Interviewer: Which surface of the target does this binder cover?

Designer: It covers a patch of loops and strands on an acyltransferase from the Terrabacteria group, where charged side chains lie among hydrophobic ones. The structures and binding verdicts here are all computed, and none has been checked by experiment.

Interviewer: The target sequence is: MFKKRIKLVVTKIYDIFFSQIGNFAIDRYMETRFLFKYLLYGNEDRLQIAETAVINNATFNTISGDIKIGEYVFFGLNVSVLTGTHDYNKFGRERQITVPGVGRDVIIKEGAWLASNVTVIGPCIIGEHSVVAAGSLVNKDVQPYTIVAGIPARVVKKIDPPSHSDRTFSE

The starting nanobody, numbered sequentially rather than by an antibody scheme, is: QVQLVESGGGLVQPGRSLRLSCAASGYIYSNRAWAWYRQAPGKQRELVASITDEEDILYADSVKGRFTISRDNGKNTVYLQMNSLKPEDTAVYYCNVAAGEYWGQGTQVTVSS

The predicted pose of the binder on its target:
Amino acid sequence: MFKKRIKLVVTKIYDIFFSQIGNFAIDRYMETRFLFKYLLYGNEDRLQIAETAVINNATFNTISGDIKIGEYVFFGLNVSVLTGTHDYNKFGRERQITVPGVGRDVIIKEGAWLASNVTVIGPCIIGEHSVVAAGSLVNKDVQPYTIVAGIPARVVKKIDPPSHSDRTFSE
Amino acid sequence: QVQLVESGGGLVQPGRSLRLSCAASGYIYSNRAWAWYRQAPGKQRELVASITDEEDILYADSVKGRFTISRDNGKNTVYLQMNSLKPEDTAVYYCNVAAGEYWGQGTQVTVSS
Repeated sequence: MFKKRIKLVVTKIYDIFFSQIGNFAIDRYMETRFLFKYLLYGNEDRLQIAETAVINNATFNTISGDIKIGEYVFFGLNVSVLTGTHDYNKFGRERQITVPGVGRDVIIKEGAWLASNVTVIGPCIIGEHSVVAAGSLVNKDVQPYTIVAGIPARVVKKIDPPSHSDRTFSE
Repeated sequence: QVQLVESGGGLVQPGRSLRLSCAASGYIYSNRAWAWYRQAPGKQRELVASITDEEDILYADSVKGRFTISRDNGKNTVYLQMNSLKPEDTAVYYCNVAAGEYWGQGTQVTVSS
């Protein structure tokens, strides 16, 4: 009787303790897997992401170029940034394996906002403080302080730069 | 590495025209954005005109209807046709390409009697 009560209490303590460890491990795993971890196809040396950027579950392809993400860049969900391409003038196995190694860089400059489900196809530069509307496809440069939308994305509006804190044009 | 060389600046009387050119070294993809900026003494640098393609052209309100931006991809060159020039247009004009990634050294435009 007394041994059975002690065993029950000890079992309860172990169950609580291991449940806490299990929950902590699951939370850490979920943070790295679904909502907070980007996917990379290609060499990580070719991907630079500023510390202040919010990229969520973006997909990056660095096969054919470097990707640089500037300070305070903000992504929605499921943004894709793709440098890779194949030669559509080739067929069969040749189409599968023919990939340029360089020439298709993507630079996303400070403060740009790419909404959810945006696809960016290099080479291109997304200018500072620009906005790319949800679901858009970007296949050319985006001017600073503009809003672009569509497939392919086109300018829909200008954004007025801040008058007193505008340091964007100094070298 | 891209280098930009502006030309066509100078001193002109009000109401006259100038054509600025900016030539780039090396290959420039047709999907690159080009722009002209200007900076007058004591003022911040401001966008004058930009072009990504023939359907994505922007002008500052102060130059709309007087200035025309165009480009020639075969020559890696962007142009700014400046008509009906005013003293307020006096500034150093800077070319850039790749949405601010590369800048020229600038060319002076002075509109004065």

The first candidate changes the binder's Arg32 to Ala in CDR1. The arginine lies against target Ile125 and forms a salt bridge with Asp141. Should we consider this a downgrade?

Designer: No, it is a predicted upgrade, and we keep it. Ala32 only grazes Asp141, but binder Tyr29 trades its hydrogen bond to the target's Gly103 backbone for one to Asp141, and also meets Cys124. The small side chain may give the tyrosine room to settle.

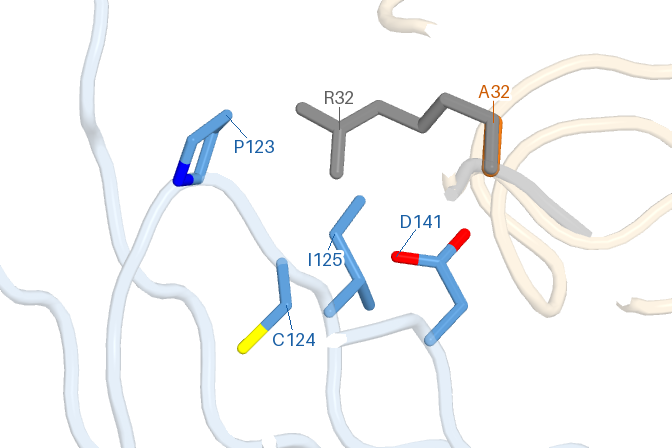
Arg32 to Ala, with the old side chain gray, the new one orange, and target Pro123, Cys124, Ile125 and Asp141 blue. Here and below, any dashes link polar atoms that lie close in one sampled model; only those that persist from model to model count as bonds in the text.

Interviewer: Next come Tyr29 to Asp and Asn31 to Ser. Tyr29 touches target Pro123, Cys124 and Asp141, while Asn31 meets Lys140 and bonds to the backbones of Asn139 and Asp141. Does this outperform the best design so far?

Designer: No, it is predicted to underperform. Ser31 keeps similar contacts, bonding to Pro123 instead of Asn139, but Asp29 retains only Pro123. An acid near target Asp141 may be unwelcome, though the edits cannot be judged separately.

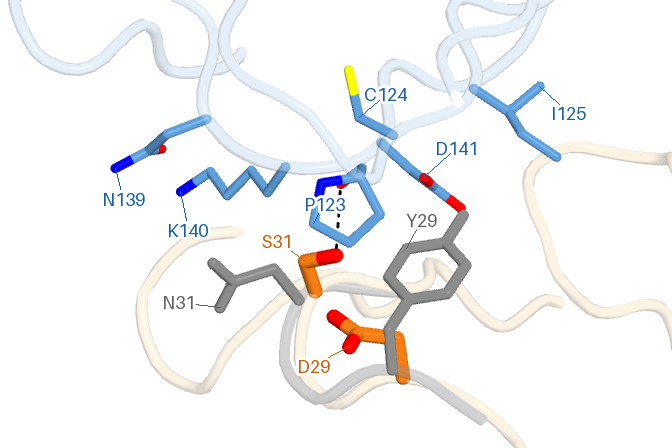
Tyr29 to Asp and Asn31 to Ser, with target Pro123, Asn139, Lys140 and Asp141.

Interviewer: Would you expect Ala32 to His with Asp53 to Glu to help? Ala32 hardly reaches the target, and Asp53 in CDR2 forms salt bridges with target Lys140 and Arg154.

Designer: No, the pair should hinder engagement severely. No reliable binding arrangement emerges, so there are no contacts to interpret. Histidine could crowd CDR1, or the longer acid could fit poorly.

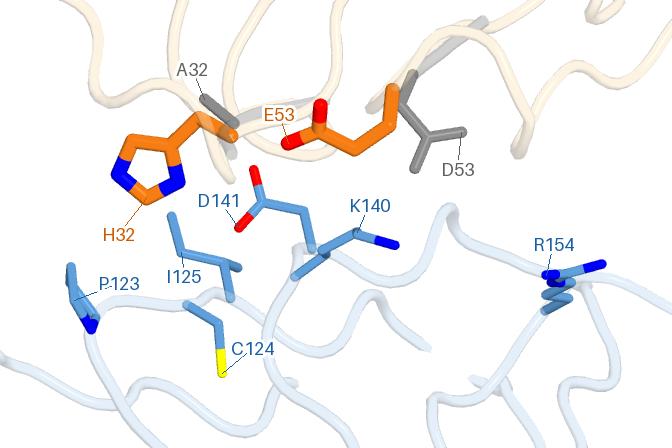
Ala32 to His and Asp53 to Glu, with target Ile125, Lys140, Asp141 and Arg154.

Interviewer: Binder Glu55 also pairs with target Arg154. Does Glu55 to Arg strengthen the hold?

Designer: No, predicted binding stays roughly where it was, and we retain Glu55. The edit puts a positive charge near Arg154, and binder Ala99 loses its backbone hydrogen bond to target Lys109. Such tolerance suggests that this particular salt bridge contributes little.

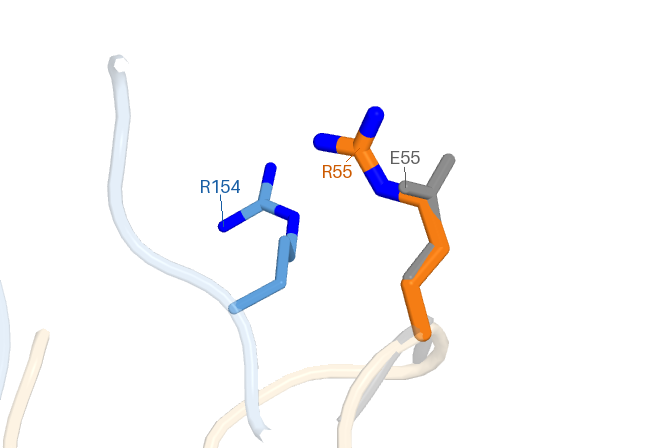
Glu55 to Arg, with target Arg154.

Interviewer: Ser50 in CDR2 rests against target Gln143. Is Ser50 to Phe a step down?

Designer: Yes, a predicted downgrade. The ring reaches target Thr146 and Val155 as well as Gln143, but the backbones of binder Trp34 and Tyr59 lose their hydrogen bonds to Gln143 and Lys158, respectively. Its bulk probably displaces neighboring parts of the interface.

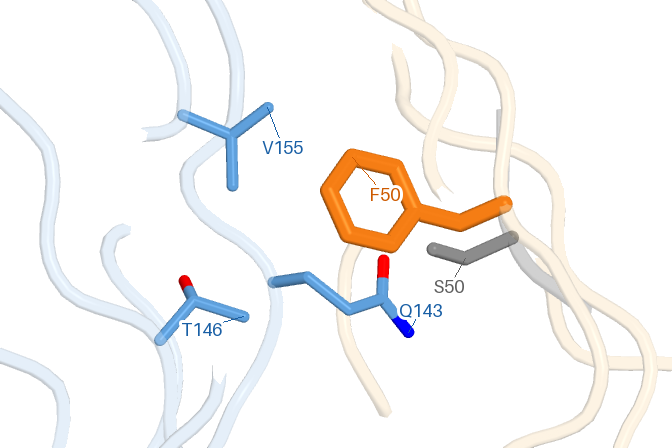
Ser50 to Phe, with target Gln143, Thr146 and Val155.

Interviewer: Another candidate combines Ala32 to His with Tyr59 to Gln. Ala32 skims target Asp141, and Tyr59 makes that backbone bond to Lys158. Is it fair to say this beats the best design so far?

Designer: No, it falls far short in the predictions, with no trustworthy placement on the target. His32 is common to this candidate and the one with Glu53, which casts suspicion on it, but neither tests it alone.

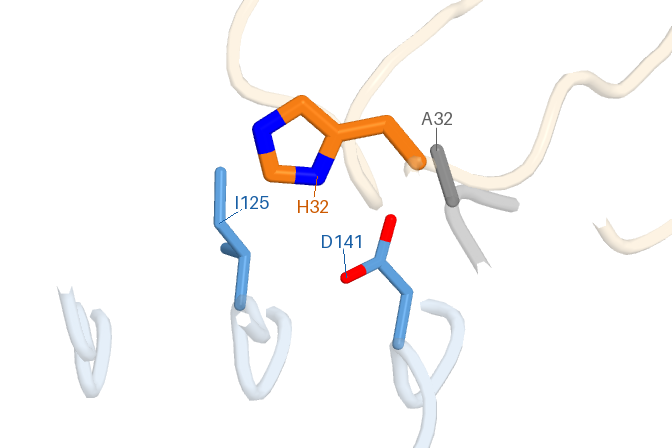
Ala32 to His, with target Ile125 and Asp141.

Interviewer: Would Asp53 to Ser with Ile57 to Thr help the binder engage? Asp53 bridges target Lys140 and Arg154, whereas Ile57 has no lasting contact.

Designer: No, this should hinder it. Ser53 only brushes Lys140, Thr57 stays out of steady contact, and binder Asp56 loses its own salt bridge to Lys140. The likeliest cost is a weakened acidic cluster facing these basic residues, although Thr57 may contribute.

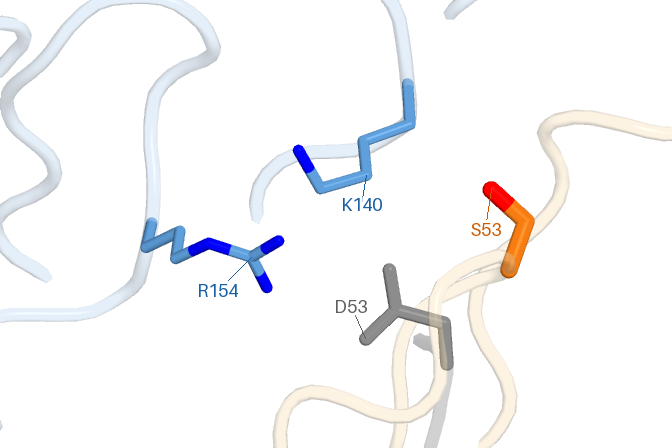
Asp53 to Ser, with target Lys140 and Arg154.

Interviewer: Besides pairing with Lys140, binder Asp56 lies against target Arg154 and Val155 and hydrogen-bonds to the Val155 backbone. Does Asp56 to Phe tighten binding?

Designer: No, modelled binding gets much weaker. The ring still touches Arg154 and Val155, but it can supply neither the salt bridge nor the hydrogen bond. This site seems to need precisely placed polar interactions.

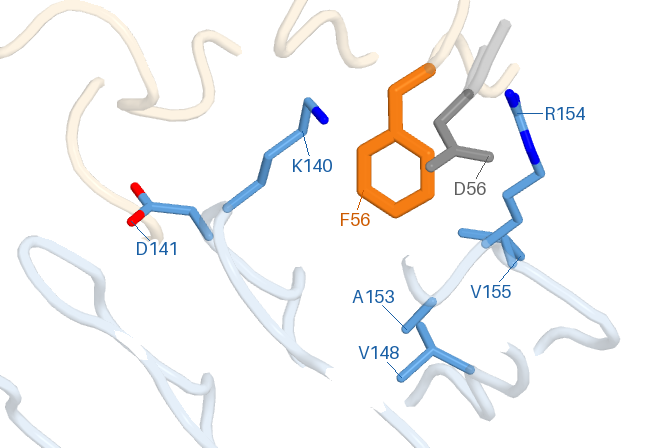
Asp56 to Phe, with target Lys140, Arg154 and Val155.

Interviewer: Then take Asp56 to Glu, along with Thr52 to Ala, which trims a side chain resting on target Lys140. Should that count as a downgrade?

Designer: Yes, a large one in the predictions. Glu56 keeps the aspartate's interactions, while Ala52 only skims Lys140 and Asp141. Binder Leu58 leaves target Lys158, and Ala99 loses its bond to Lys109. Lost threonine packing or the longer acid might shift the loop, but the contacts do not fully explain so large a drop.

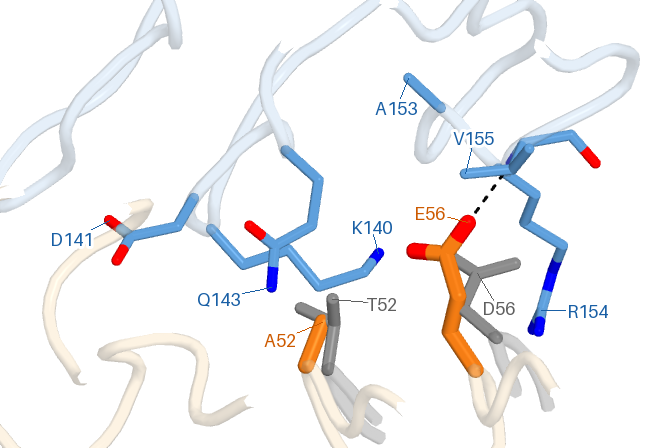
Thr52 to Ala and Asp56 to Glu, with target Lys140, Asp141, Arg154 and Val155.

Interviewer: Now consider Tyr29 to Phe with Tyr59 to Asp. The first tyrosine hydrogen-bonds to target Asp141, and the second to Lys158 through its backbone. Does this candidate outperform the best design so far?

Designer: No, it is predicted to do far worse, and its position on the target is uncertain. Phenylalanine lacks the hydroxyl that can bond to Asp141, which may matter, but Asp59 could equally be responsible.

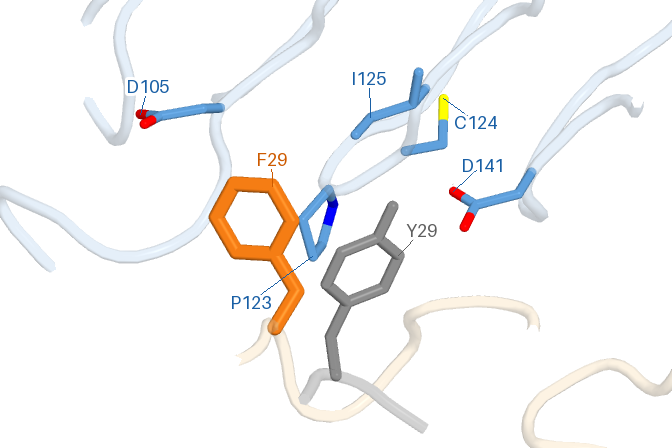
Tyr29 to Phe, with target Pro123, Cys124, Ile125 and Asp141.

Interviewer: In CDR3, Ala98 makes only glancing contact with target Ile125 and Asp141. Would you expect Ala98 to Val to help?

Designer: No, it should hinder engagement. Valine does settle against Ile125, and nothing is lost elsewhere, so the contacts offer no clear explanation. Perhaps a branched side chain restricts how the loop can sit.

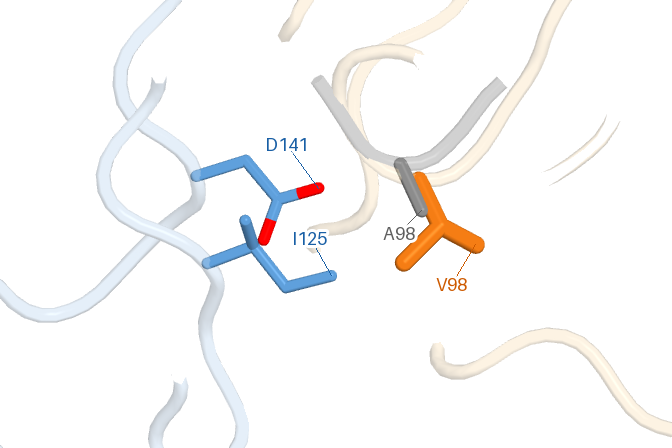
Ala98 to Val, with target Ile125 and Asp141.

Interviewer: At the same lightly touching position, does Ala98 to Gly strengthen the hold?

Designer: Yes, it strengthens predicted binding, so Gly98 joins Ala32 in the best design so far. Glycine itself still only grazes the target, but binder Tyr29 now reaches Ile125, while Ala99 loses its bond to Lys109. With glycine ahead of alanine and valine behind, extra room or backbone freedom seems useful here.

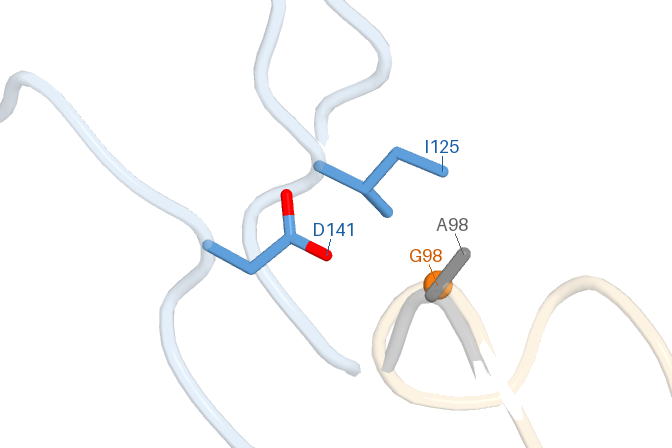
Ala98 to Gly, with target Ile125 and Asp141.

Interviewer: Glu54 in CDR2 has no persistent contact with the target. Is Glu54 to Asp a downgrade?

Designer: No, it is essentially a lateral move in the predictions, and Glu54 stays. Asp54 finds no steady partner either. Shortening an acid that sits outside the contact surface probably matters little.

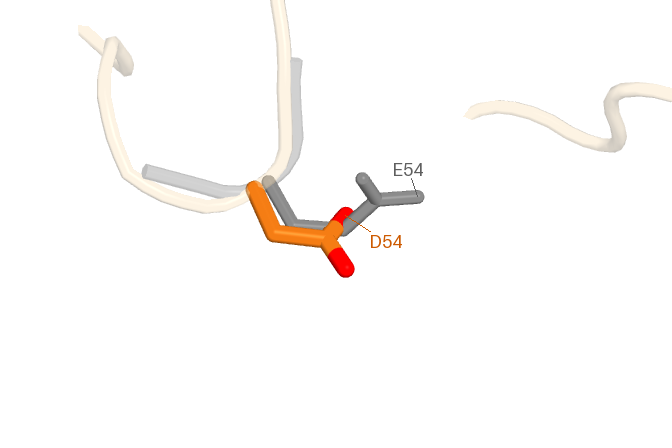
Glu54 to Asp, with no target residue near enough to be drawn.

Interviewer: What about Trp34 to Met with Asp53 to Ser? The Trp34 backbone bonds to target Gln143, and Asp53 pairs with Lys140 and Arg154. Does this surpass the best design so far?

Designer: No, it is expected to underperform. Neither new residue holds a steady contact, and binder Asp56 loses its grip on Arg154. Ser53 again accompanies a disrupted charge network, which suggests the aspartate matters, though the methionine's share is unknown.

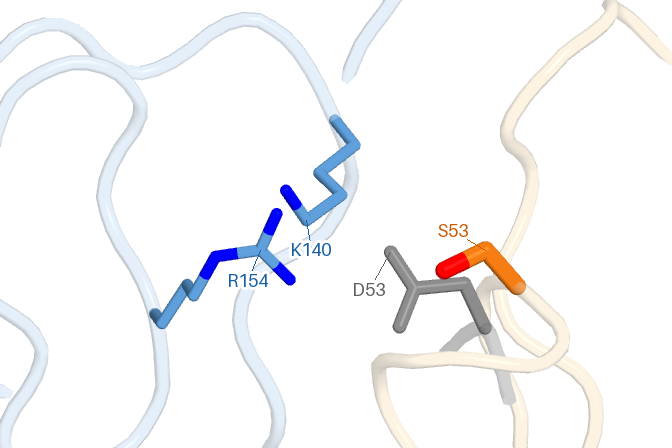
Asp53 to Ser, with target Lys140 and Arg154.

Interviewer: Returning to the serine that rests on target Gln143, would Ser50 to His help engagement?

Designer: No, it should get in the way. Histidine still touches Gln143, but binder Asp53 loses packing against target Lys140, Asp56 its salt bridge to Arg154, and Leu58 its contact with Val155. As with phenylalanine, a ring here appears to unsettle CDR2.

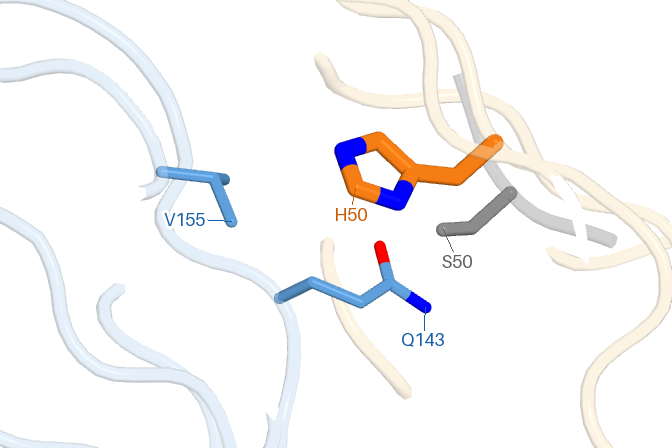
Ser50 to His, with target Gln143 and Val155.

Interviewer: The next candidate has Tyr29 to Arg and Ala99 to Val. Tyr29 lies along target Pro123, Cys124 and Ile125 and bonds to Asp141, while Ala99 touches Ile125. Do these edits strengthen binding?

Designer: Yes, predicted binding is stronger, and both are kept. Arg29 stays on Pro123 and forms a salt bridge with Asp141. Val99 covers Ile125, Asp141 and Pro144, and its backbone bonds to Lys109. Charge pairing and fuller packing plausibly outweigh losses such as the bond from binder Trp34 to Gln143, but neither edit can take the credit alone.

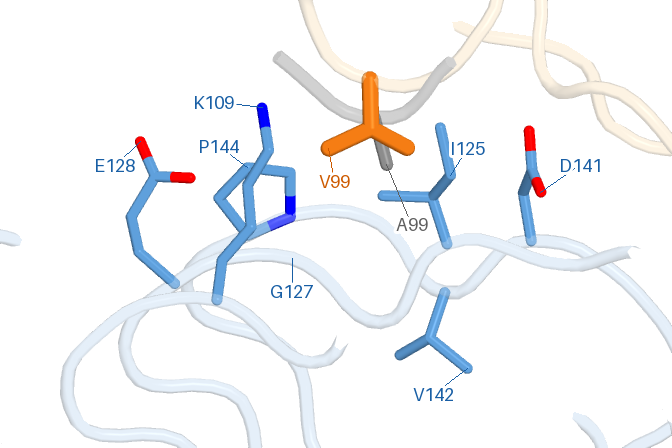
Ala99 to Val, with target Lys109, Ile125, Asp141 and Pro144.

Interviewer: Which design comes out best overall?

Designer: The one carrying Tyr29 to Arg, Arg32 to Ala, Ala98 to Gly and Ala99 to Val. It is predicted to bind far better than the start, with a confidently modelled interface.

Its sequence is: QVQLVESGGGLVQPGRSLRLSCAASGYIRSNAAWAWYRQAPGKQRELVASITDEEDILYADSVKGRFTISRDNGKNTVYLQMNSLKPEDTAVYYCNVGVGEYWGQGTQVTVSS

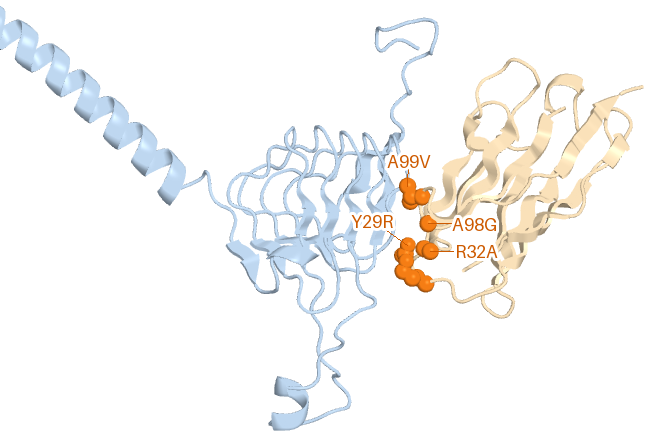
The whole final complex, with the target pale blue, the binder pale orange, and side chains that differ from the start as orange spheres.

Interviewer: So what does this target want from a binder?

Designer: Around target Asp141, the predictions favor a hydrogen-bond donor or positive charge at binder position 29, supported by backbone bonds from Asn31 and Ala33. They favor very small residues at 32 and 98. A modest hydrophobic side chain at 99 fits over target Ile125 and Pro144, at least in company with Arg29.

Facing target Lys140 and Arg154, they favor keeping binder Asp53 and Asp56, with Thr52 alongside. A small Ser50 suits target Gln143, while binder Leu58 and the Tyr59 backbone extend the interface to Lys158. Positions 54 and 55 look more forgiving.

The predictions argue against rings at 50 or 56 and valine at 98. Less certainly, since the evidence comes from paired edits, they discourage histidine at 32, aspartate or phenylalanine at 29, and replacing Asp53. A larger side chain that gains contacts of its own can still be a poor trade if its neighbors lose theirs.